The target was a DUF1902 domain-containing protein.

Target sequence: MERLVNIHIEKLSEGLYLATSEEVPGLVAQGRTVAEAVEIARDVIRKLLEAREERQNTAVKFLPLPNSFDYSLIIGS

Starting nanobody (numbered sequentially, not by an antibody scheme): QVQLQESGGGLVQAGSSLRLACAATGSNFKVLGMGWYRQAPGKQRGMVAIILSGVYINYADSVKGRFTISRDNAKNTVYLQMNSLKPEDTATYYCHAIIEARGSPERNAKDYWGQGTQVTVSS

Predicted complex (target, then binder):
């Protein structure tokens, strides 16, 4: 079941990007591009959800997926 | 303000091990992630190993199976255990930390780099 999570992106030094989220406490991901940081963030979220079955470490705030919405796609050149 | 202190570099023979350590010190901060990067002469600085939130660990392909990153959250210290060292591992190793000031209402993470520690592996 697909759900939404907002991600905050910040540029760091040396051309790195950081992804965090208020809805996913403990989410920290980084990459050399925004796309890479987002992809790692998706992987981290999946791992955090898998860990819930063992022990509740964080509360994740999901948003429902709307029937219709605009989506900004990041593409490389 | 936050300071990073690296230690553990040196000159060793191929096949040897070294353990690097990097401690983040200061006041009123939270460590979001830490990692190790390296730079050999004439090369770009490249990721070696990173540990973010204690959940995500990633290694450069060239060090997988030989290097292990770990973190002591109580000491805000990251370690890099480097086994089976090769001459190709010769580089300056830099600690990198992603830091968030505590009590801030805004998301304002910053990153910091250490001064570097030299690792030299002779054949």
């Amino acid at each position: 079941m697909e759900r939404l999570v907002n991600i905050h992106i910040e540029k760091l030094s040396e051309g790195l990007y950081l992804a965090t989220s208020e809805e996913v406490p403990g989410l920290v991901a980084q990459g050399r591009t925004v796309a890479e940081a987002v992809e790692i963030a998706r992987d981290v979220i999946r791992k955090l959800l898998e860990a819930r079955e063992e022990r509740q470490n964080t509360a994740v705030k999901f948003l429902p997926l709307p029937n219709s919405f605009d989506y900004s796609l990041i593409i490389g050149s | 303000q936050v300071q990073l202190q690296e230690s553990g570099g040196g000159l060793v023979q191929a096949g040897s091990s070294l353990r690097l350590a990097c401690a983040a010190t200061g006041s009123n901060f939270k460590v979001l992630g830490m990692g190790w990067y390296r730079q050999a002469p004439g090369k770009q600085r490249g990721m070696v190993a990173i540990i973010l939130s204690g959940v995500y660990i990633n290694y450069a392909d060239s060090v997988k199976g030989r290097f292990t990153i770990s973190r002591d959250n109580a000491k805000n210290t990251v370690y890099l255990q480097m086994n089976s060292l090769k001459p190709e591992d010769t580089a300056t190793y830099y600690c990198h930390a992603i830091i968030e000031a505590r009590g801030s209402p805004e998301r304002n993470a910053k990153d910091y780099w250490g001064q570097g520690t030299q690792v030299t592996v002779s054949s």

All structures and binding outcomes here were computed, not measured.

## Round 1

The Leu32→Phe, Arg107→Asn, Asp111→Glu variant lost predicted affinity and could not be placed reliably on the target. Binder Leu32, in CDR1, had rested against target Val28. In CDR3, Arg107 had formed a salt bridge with target Glu22, and Asp111 had hydrogen-bonded to target Ser13. Any of these changes could have been responsible.

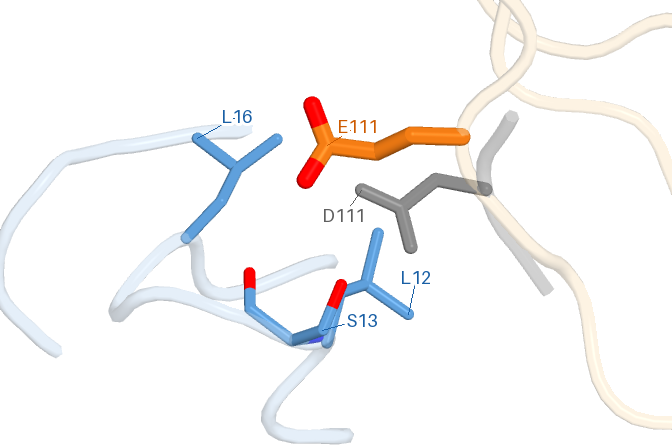
Binder Asp111→Glu near target Leu12, Ser13 and Leu16, with the old side chain gray, the new one orange and target residues blue. Only one of the repeated predictions is pictured each time, with dashes for its possible hydrogen bonds; some don't hold up in repeat predictions, and the text doesn't count them.

## Round 2

Ile98→Tyr, Ala109→Lys and Asp111→Met, applied to the starting binder, yielded a looser predicted binder with an uncertain pose. In CDR3, Ile98 had nestled against target Leu12 and Leu18, and Ala109 had made a backbone hydrogen bond to target Glu10. Larger side chains may have crowded this strand surface, and methionine lacked aspartate's hydrogen-bonding carboxylate.

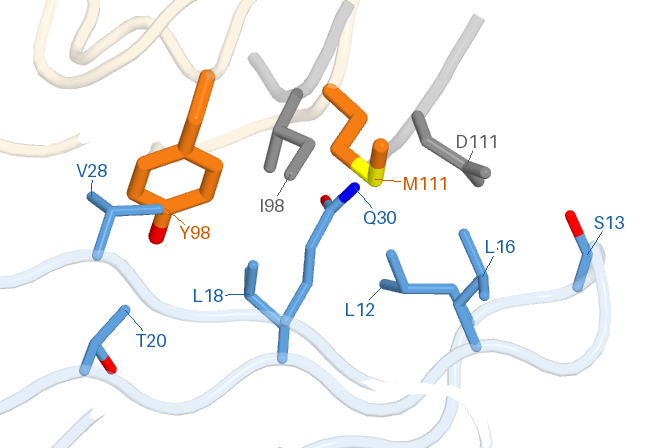
Binder Ile98→Tyr and Asp111→Met near target Leu12, Ser13 and Leu18.

## Round 3

All told, the Leu52→Trp variant was predicted to bind more weakly. Binder Leu52, in CDR2, had lain across target Val28, Ala29 and Gln30. With tryptophan no dependable pose emerged, suggesting that hydrophobicity could not make up for a bulky ring's poor fit.

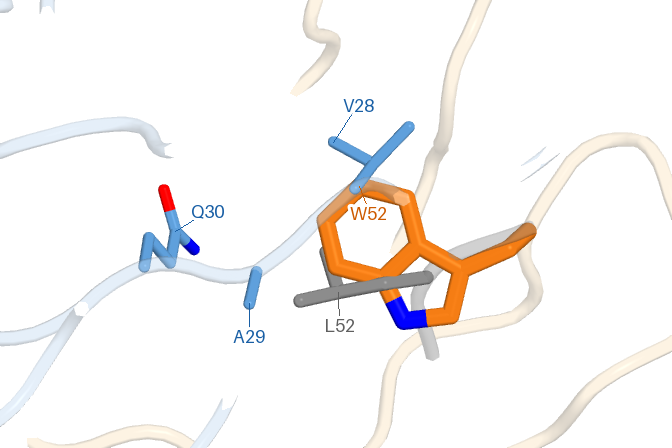
Binder Leu52→Trp near target Val28, Ala29 and Gln30.

## Round 4

Leu32→Phe, Ser53→Arg and Tyr56→Arg together lowered predicted affinity and left the pose unresolved. In CDR2, Ser53 had hydrogen-bonded to the backbone of target Gly26, and Tyr56 had leaned on Ile40 and Val44 of the target helix. Charged arginines plausibly suited these largely nonpolar surroundings badly, though neither was tested alone.

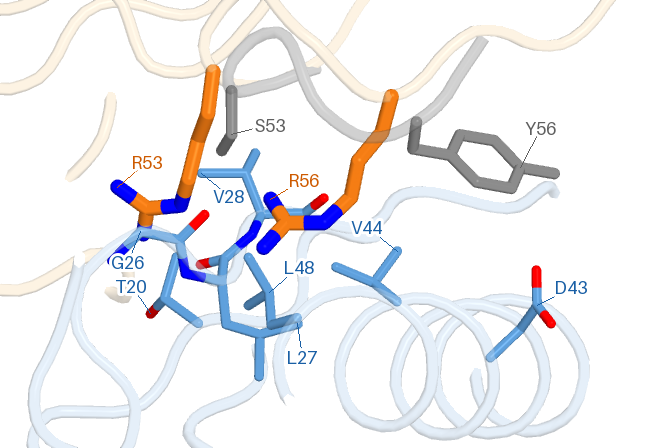
Binder Tyr56→Arg and Ser53→Arg, laid onto the earlier design's pose, near target Gly26, Val28 and Val44.

## Round 5

The Asp111→Lys variant lost predicted affinity and had no trustworthy pose. Binder Asp111 had touched target Leu12 and hydrogen-bonded to both the backbone and side chain of Ser13. A long, positive donor probably could not replace a short, negative acceptor.

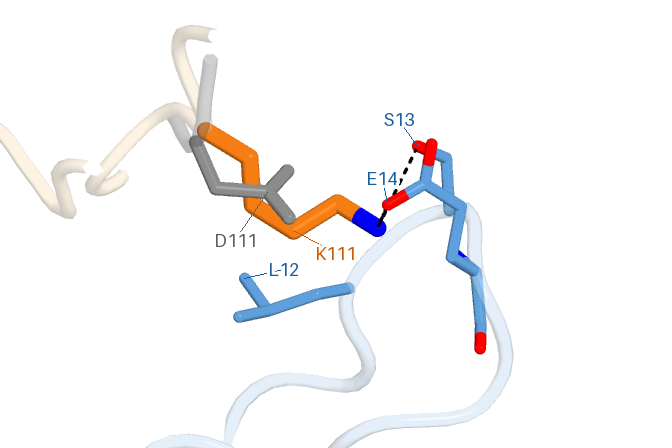
Binder Asp111→Lys near target Leu12, Ser13 and Glu14.

## Round 6

Ser53→Gly, Val55→Ile and Glu106→Asp yielded a tighter predicted binder, which became the baseline. Binder Gly53 gave up serine's hydrogen bond and only grazed target Gly26 and Val28. Ile55 kept valine's contact with target Leu48, while position 106 made no lasting contact before or after. Extra loop freedom or a fuller fit against the helix may have helped, but neither was isolated.

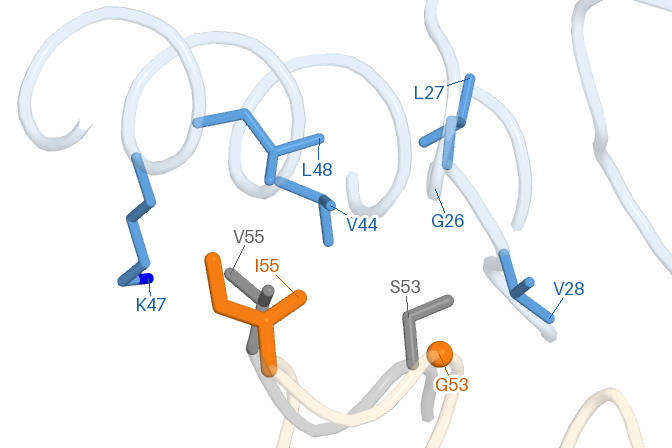
Binder Ser53→Gly and Val55→Ile near target Gly26, Val28 and Leu48.

## Round 7

All told, the Gly54→Asp variant was predicted to bind more strongly, and it was carried forward. Binder Gly54 had made no persistent contact, whereas Asp54 settled against target Gly26 and formed a backbone-to-backbone hydrogen bond with it. The benefit therefore seemed to come from positioning the CDR2 backbone rather than from pairing charges.

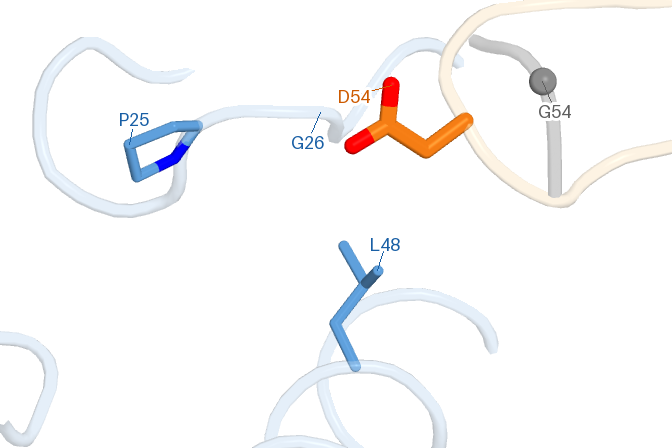
Binder Gly54→Asp near target Pro25, Gly26 and Leu48.

## Round 8

Leu32→Arg, Asn108→His and Asp111→Ser sharply lowered predicted affinity, leaving no credible pose. Binder Asn108 had only brushed target Glu10, so likelier causes were a charge beside target Val28 or the loss of the carboxylate at target Ser13.

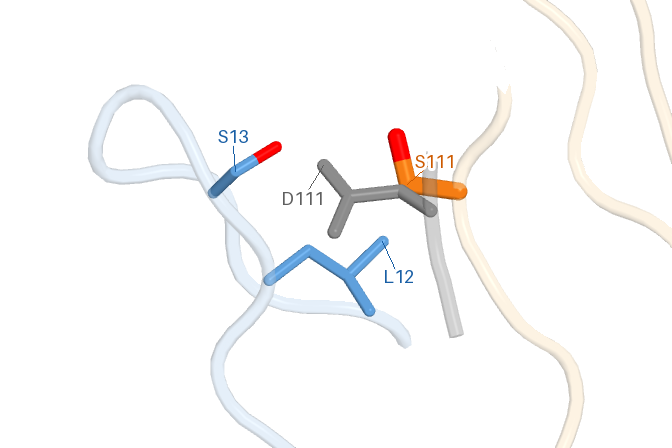
Binder Asp111→Ser near target Leu12 and Ser13.

## Round 9

The Arg107→Phe variant roughly kept its predicted affinity, and the baseline stood. Binder Arg107 had contacted target His8, including through a backbone hydrogen bond, and paired with Glu22. Phenylalanine merely skimmed target Glu10 and Glu22, so the salt bridge appeared dispensable.

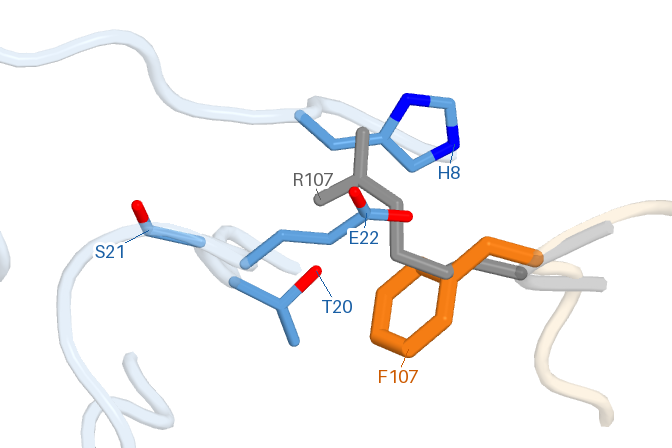
Binder Arg107→Phe near target His8 and Glu22.

## Round 10

Ile98→Leu, applied to the baseline, yielded a much looser predicted binder. Isoleucine had reached both target Leu12 and Leu18, but leucine retained only Leu12. The two side chains are isomers, so this hydrophobic patch apparently depended on where the side chain branched.

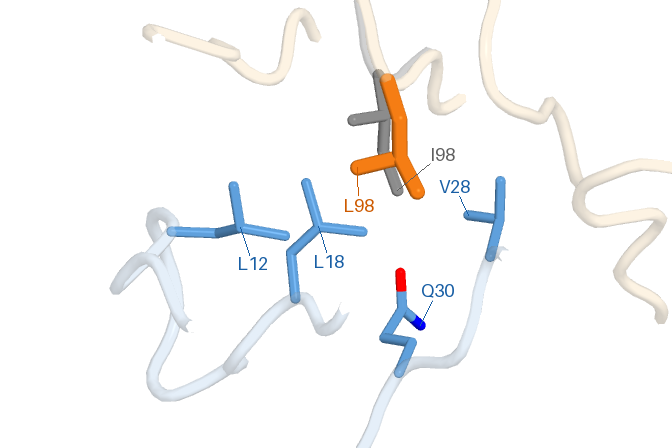
Binder Ile98→Leu near target Leu12 and Leu18.

## Round 11

All told, the Ile99→Thr, Ala101→Pro, Ser104→Gly variant was predicted to bind more strongly and became the baseline. None of these CDR3 positions held a steady target contact before or after, and binder Arg107 lost its backbone hydrogen bond to target His8 and its packing against Glu22, though the salt bridge remained. The contacts did not explain the gain; proline and glycine may have favored a suitable loop shape.

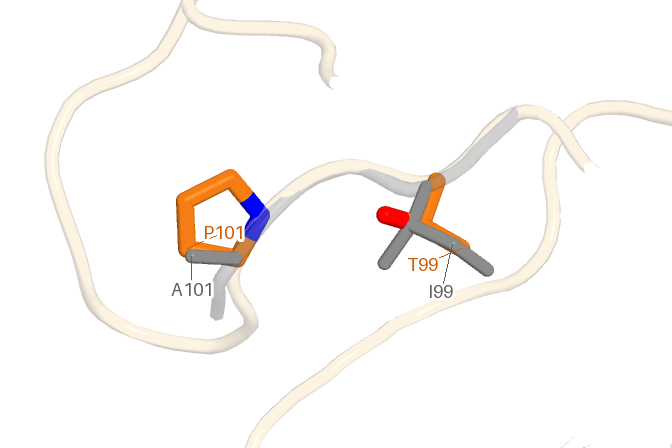
Binder Ile99→Thr and Ala101→Pro, with no target residue close enough to draw.

## Round 12

Leu52→Tyr, Asp54→Arg and Ile98→Thr cut predicted affinity steeply, and the model found no convincing pose. The changes put a ring against target residues 28–30, altered the residue bonded to target Gly26, and placed a smaller, polar side chain by target Leu12 and Leu18. Their effects could not be separated.

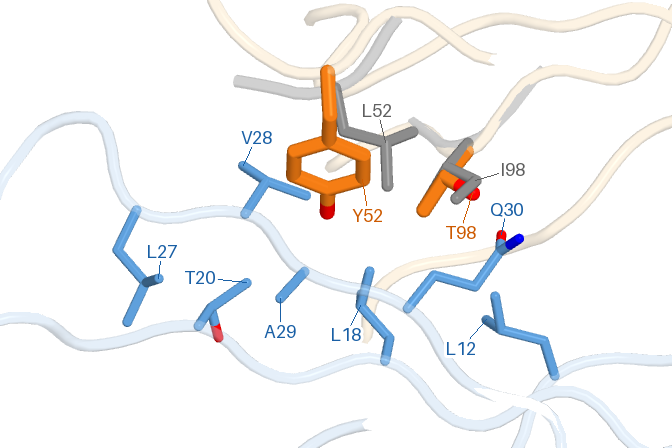
Binder Leu52→Tyr and Ile98→Thr, laid onto the earlier design's pose, near target Leu12, Leu18, Val28 and Gln30.

## Round 13

The Gly53→Phe, Arg107→Ser, Ala109→Leu variant lost much of its predicted affinity, and the pose shifted. Binder Phe53 pressed against target Gly26, Leu27 and Leu48, Ser107 lost arginine's contacts, and Leu109 lacked the backbone bond to target Glu10.

Elsewhere, binder Tyr37, Arg45 and Tyr56 picked up target Leu16, Glu14 and Asp43, respectively, while Asp54 left target Gly26 and Leu52 left Gln30. The new packing apparently did not compensate for the displaced contacts.

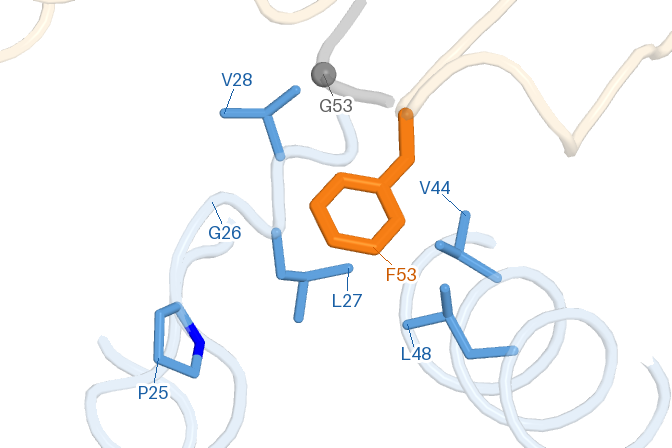
Binder Gly53→Phe near target Gly26, Leu27 and Leu48.

## Round 14

Leu52→Ile, Asp106→Asn and Asp111→Leu yielded a far looser predicted binder with no reliable placement. Binder Asp106 had scarcely reached target Glu22. Altered branching against target residues 28–30, or a nonpolar side chain facing target Ser13, seemed the more probable cause.

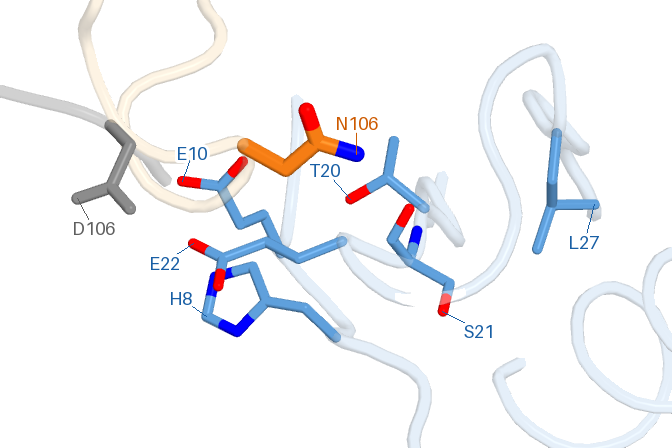
Binder Asp106→Asn, laid onto the earlier design's pose, near target His8, Glu10 and Glu22.

## Round 15

All told, the Asp111→Phe variant was predicted to bind far more weakly, with its pose undetermined. A ring might have covered target Leu12, but it could not reproduce aspartate's side-chain hydrogen bonding to Ser13. Together with the lysine result, this pointed to a need for a compact acceptor.

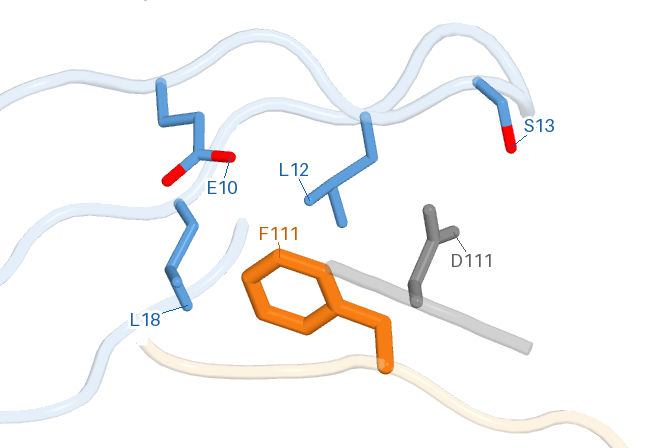
Binder Asp111→Phe near target Leu12, Ser13 and Leu18.

## Round 16

Leu52→Ile, Asp54→Gly and Arg107→Ser greatly lowered predicted affinity and left the complex poorly defined. Glycine undid the round 7 change that had brought CDR2 onto target Gly26. That probably contributed, although reshaping binder position 52 and losing the contacts with target His8 and Glu22 could also have mattered.

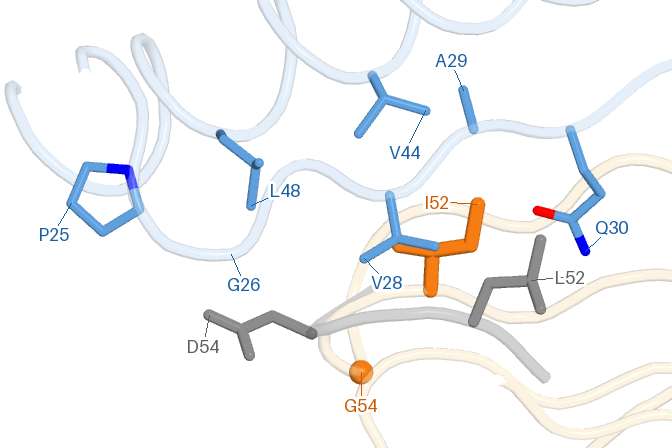
Binder Leu52→Ile and Asp54→Gly near target Gly26, Val28 and Gln30.

## Round 17

The Asp106→Glu variant kept about the same predicted affinity and was not adopted. The longer side chain brought its negative charge near target Glu22, which aspartate had hardly reached, at no clear cost. This reversal suggested that position 106 had contributed little in round 6.

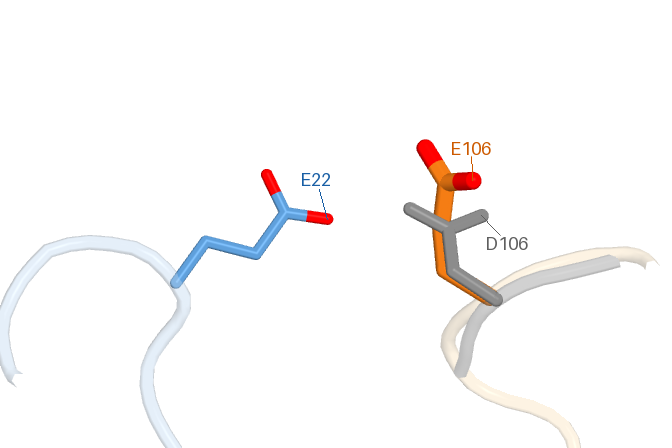
Binder Asp106→Glu near target Glu22.

## Round 18

Leu32→Phe, Tyr56→Phe and Asn108→Gly yielded a much looser predicted binder that could not be positioned with confidence. Binder Phe56 retained the ring that had met target Ile40 and Val44 but lacked the hydroxyl. That loss, extra bulk by target Val28, or a more flexible CDR3 could each have been responsible.

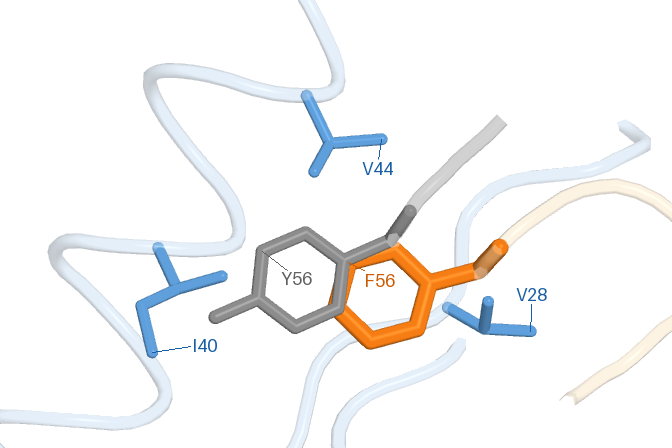
Binder Tyr56→Phe near target Val28, Ile40 and Val44.

## Round 19

All told, the Arg107→Trp variant was predicted to bind about as well as the baseline, which stayed in place. Tryptophan lay against target His8 and Glu22 without a salt bridge. As with phenylalanine, a large aromatic side chain seemed an adequate substitute.

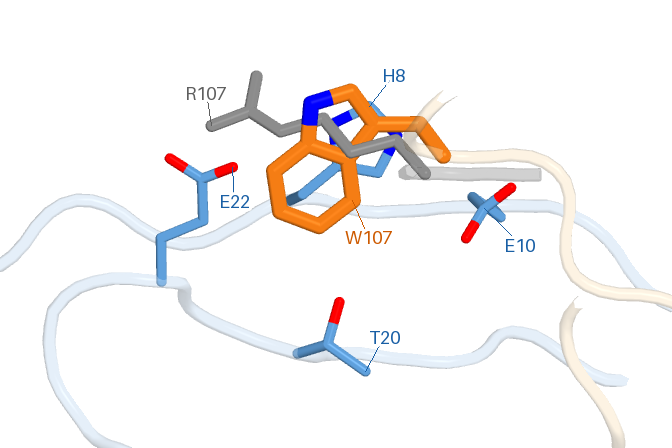
Binder Arg107→Trp near target His8 and Glu22.

## The resulting design

The best design came from round 11 and carried Ser53→Gly, Gly54→Asp, Val55→Ile, Ile99→Thr, Ala101→Pro, Ser104→Gly and Glu106→Asp. It was predicted to bind far better than the starting nanobody, with moderate confidence in its interface.

Final sequence: QVQLQESGGGLVQAGSSLRLACAATGSNFKVLGMGWYRQAPGKQRGMVAIILGDIYINYADSVKGRFTISRDNAKNTVYLQMNSLKPEDTATYYCHAITEPRGGPDRNAKDYWGQGTQVTVSS

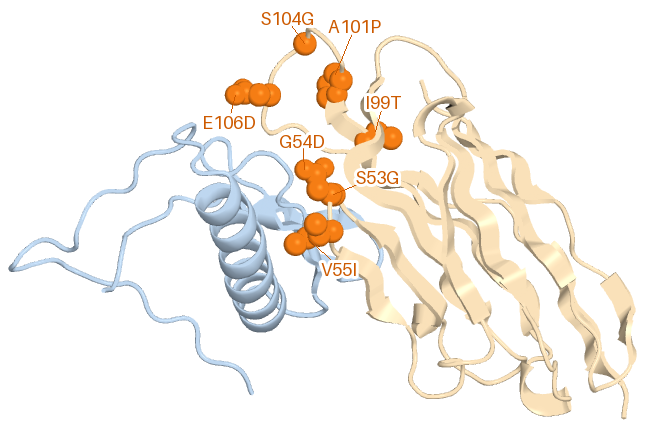
The whole final complex, with the target pale blue, the binder pale orange and side chains that differ from the start as orange spheres.

## What the predictions favored

Along the target's strands, the predictions favored a short acceptor, binder Asp111, at target Ser13, and the beta-branched Ile98 against target Leu12 and Leu18. Binder Leu52 supplied a medium-sized aliphatic fit over target residues 28–30. Retained throughout were binder Leu32 on target Val28, the Ala109 backbone bond to target Glu10, and hydrogen bonds from framework Tyr37 and Trp113 to target Gln30 and Ser13, respectively.

At the target's Gly26 loop, they favored Asp54 and its backbone hydrogen bond, with a small neighbor at binder position 53. The target helix was met by largely hydrophobic side chains: Ile55 on Val44, Lys47 and Leu48, and Tyr56 on Ile40 and Val44. Binder position 107 accepted arginine or an aromatic ring, and position 106 accepted either acid.

The clearest things to avoid were tryptophan at binder position 52, leucine at 98, and lysine or phenylalanine at 111, each of which weakened predicted binding alone. Replacements at 32, 56 and 109, and large residues at 53, fared poorly only in combinations, so the evidence against them was less direct.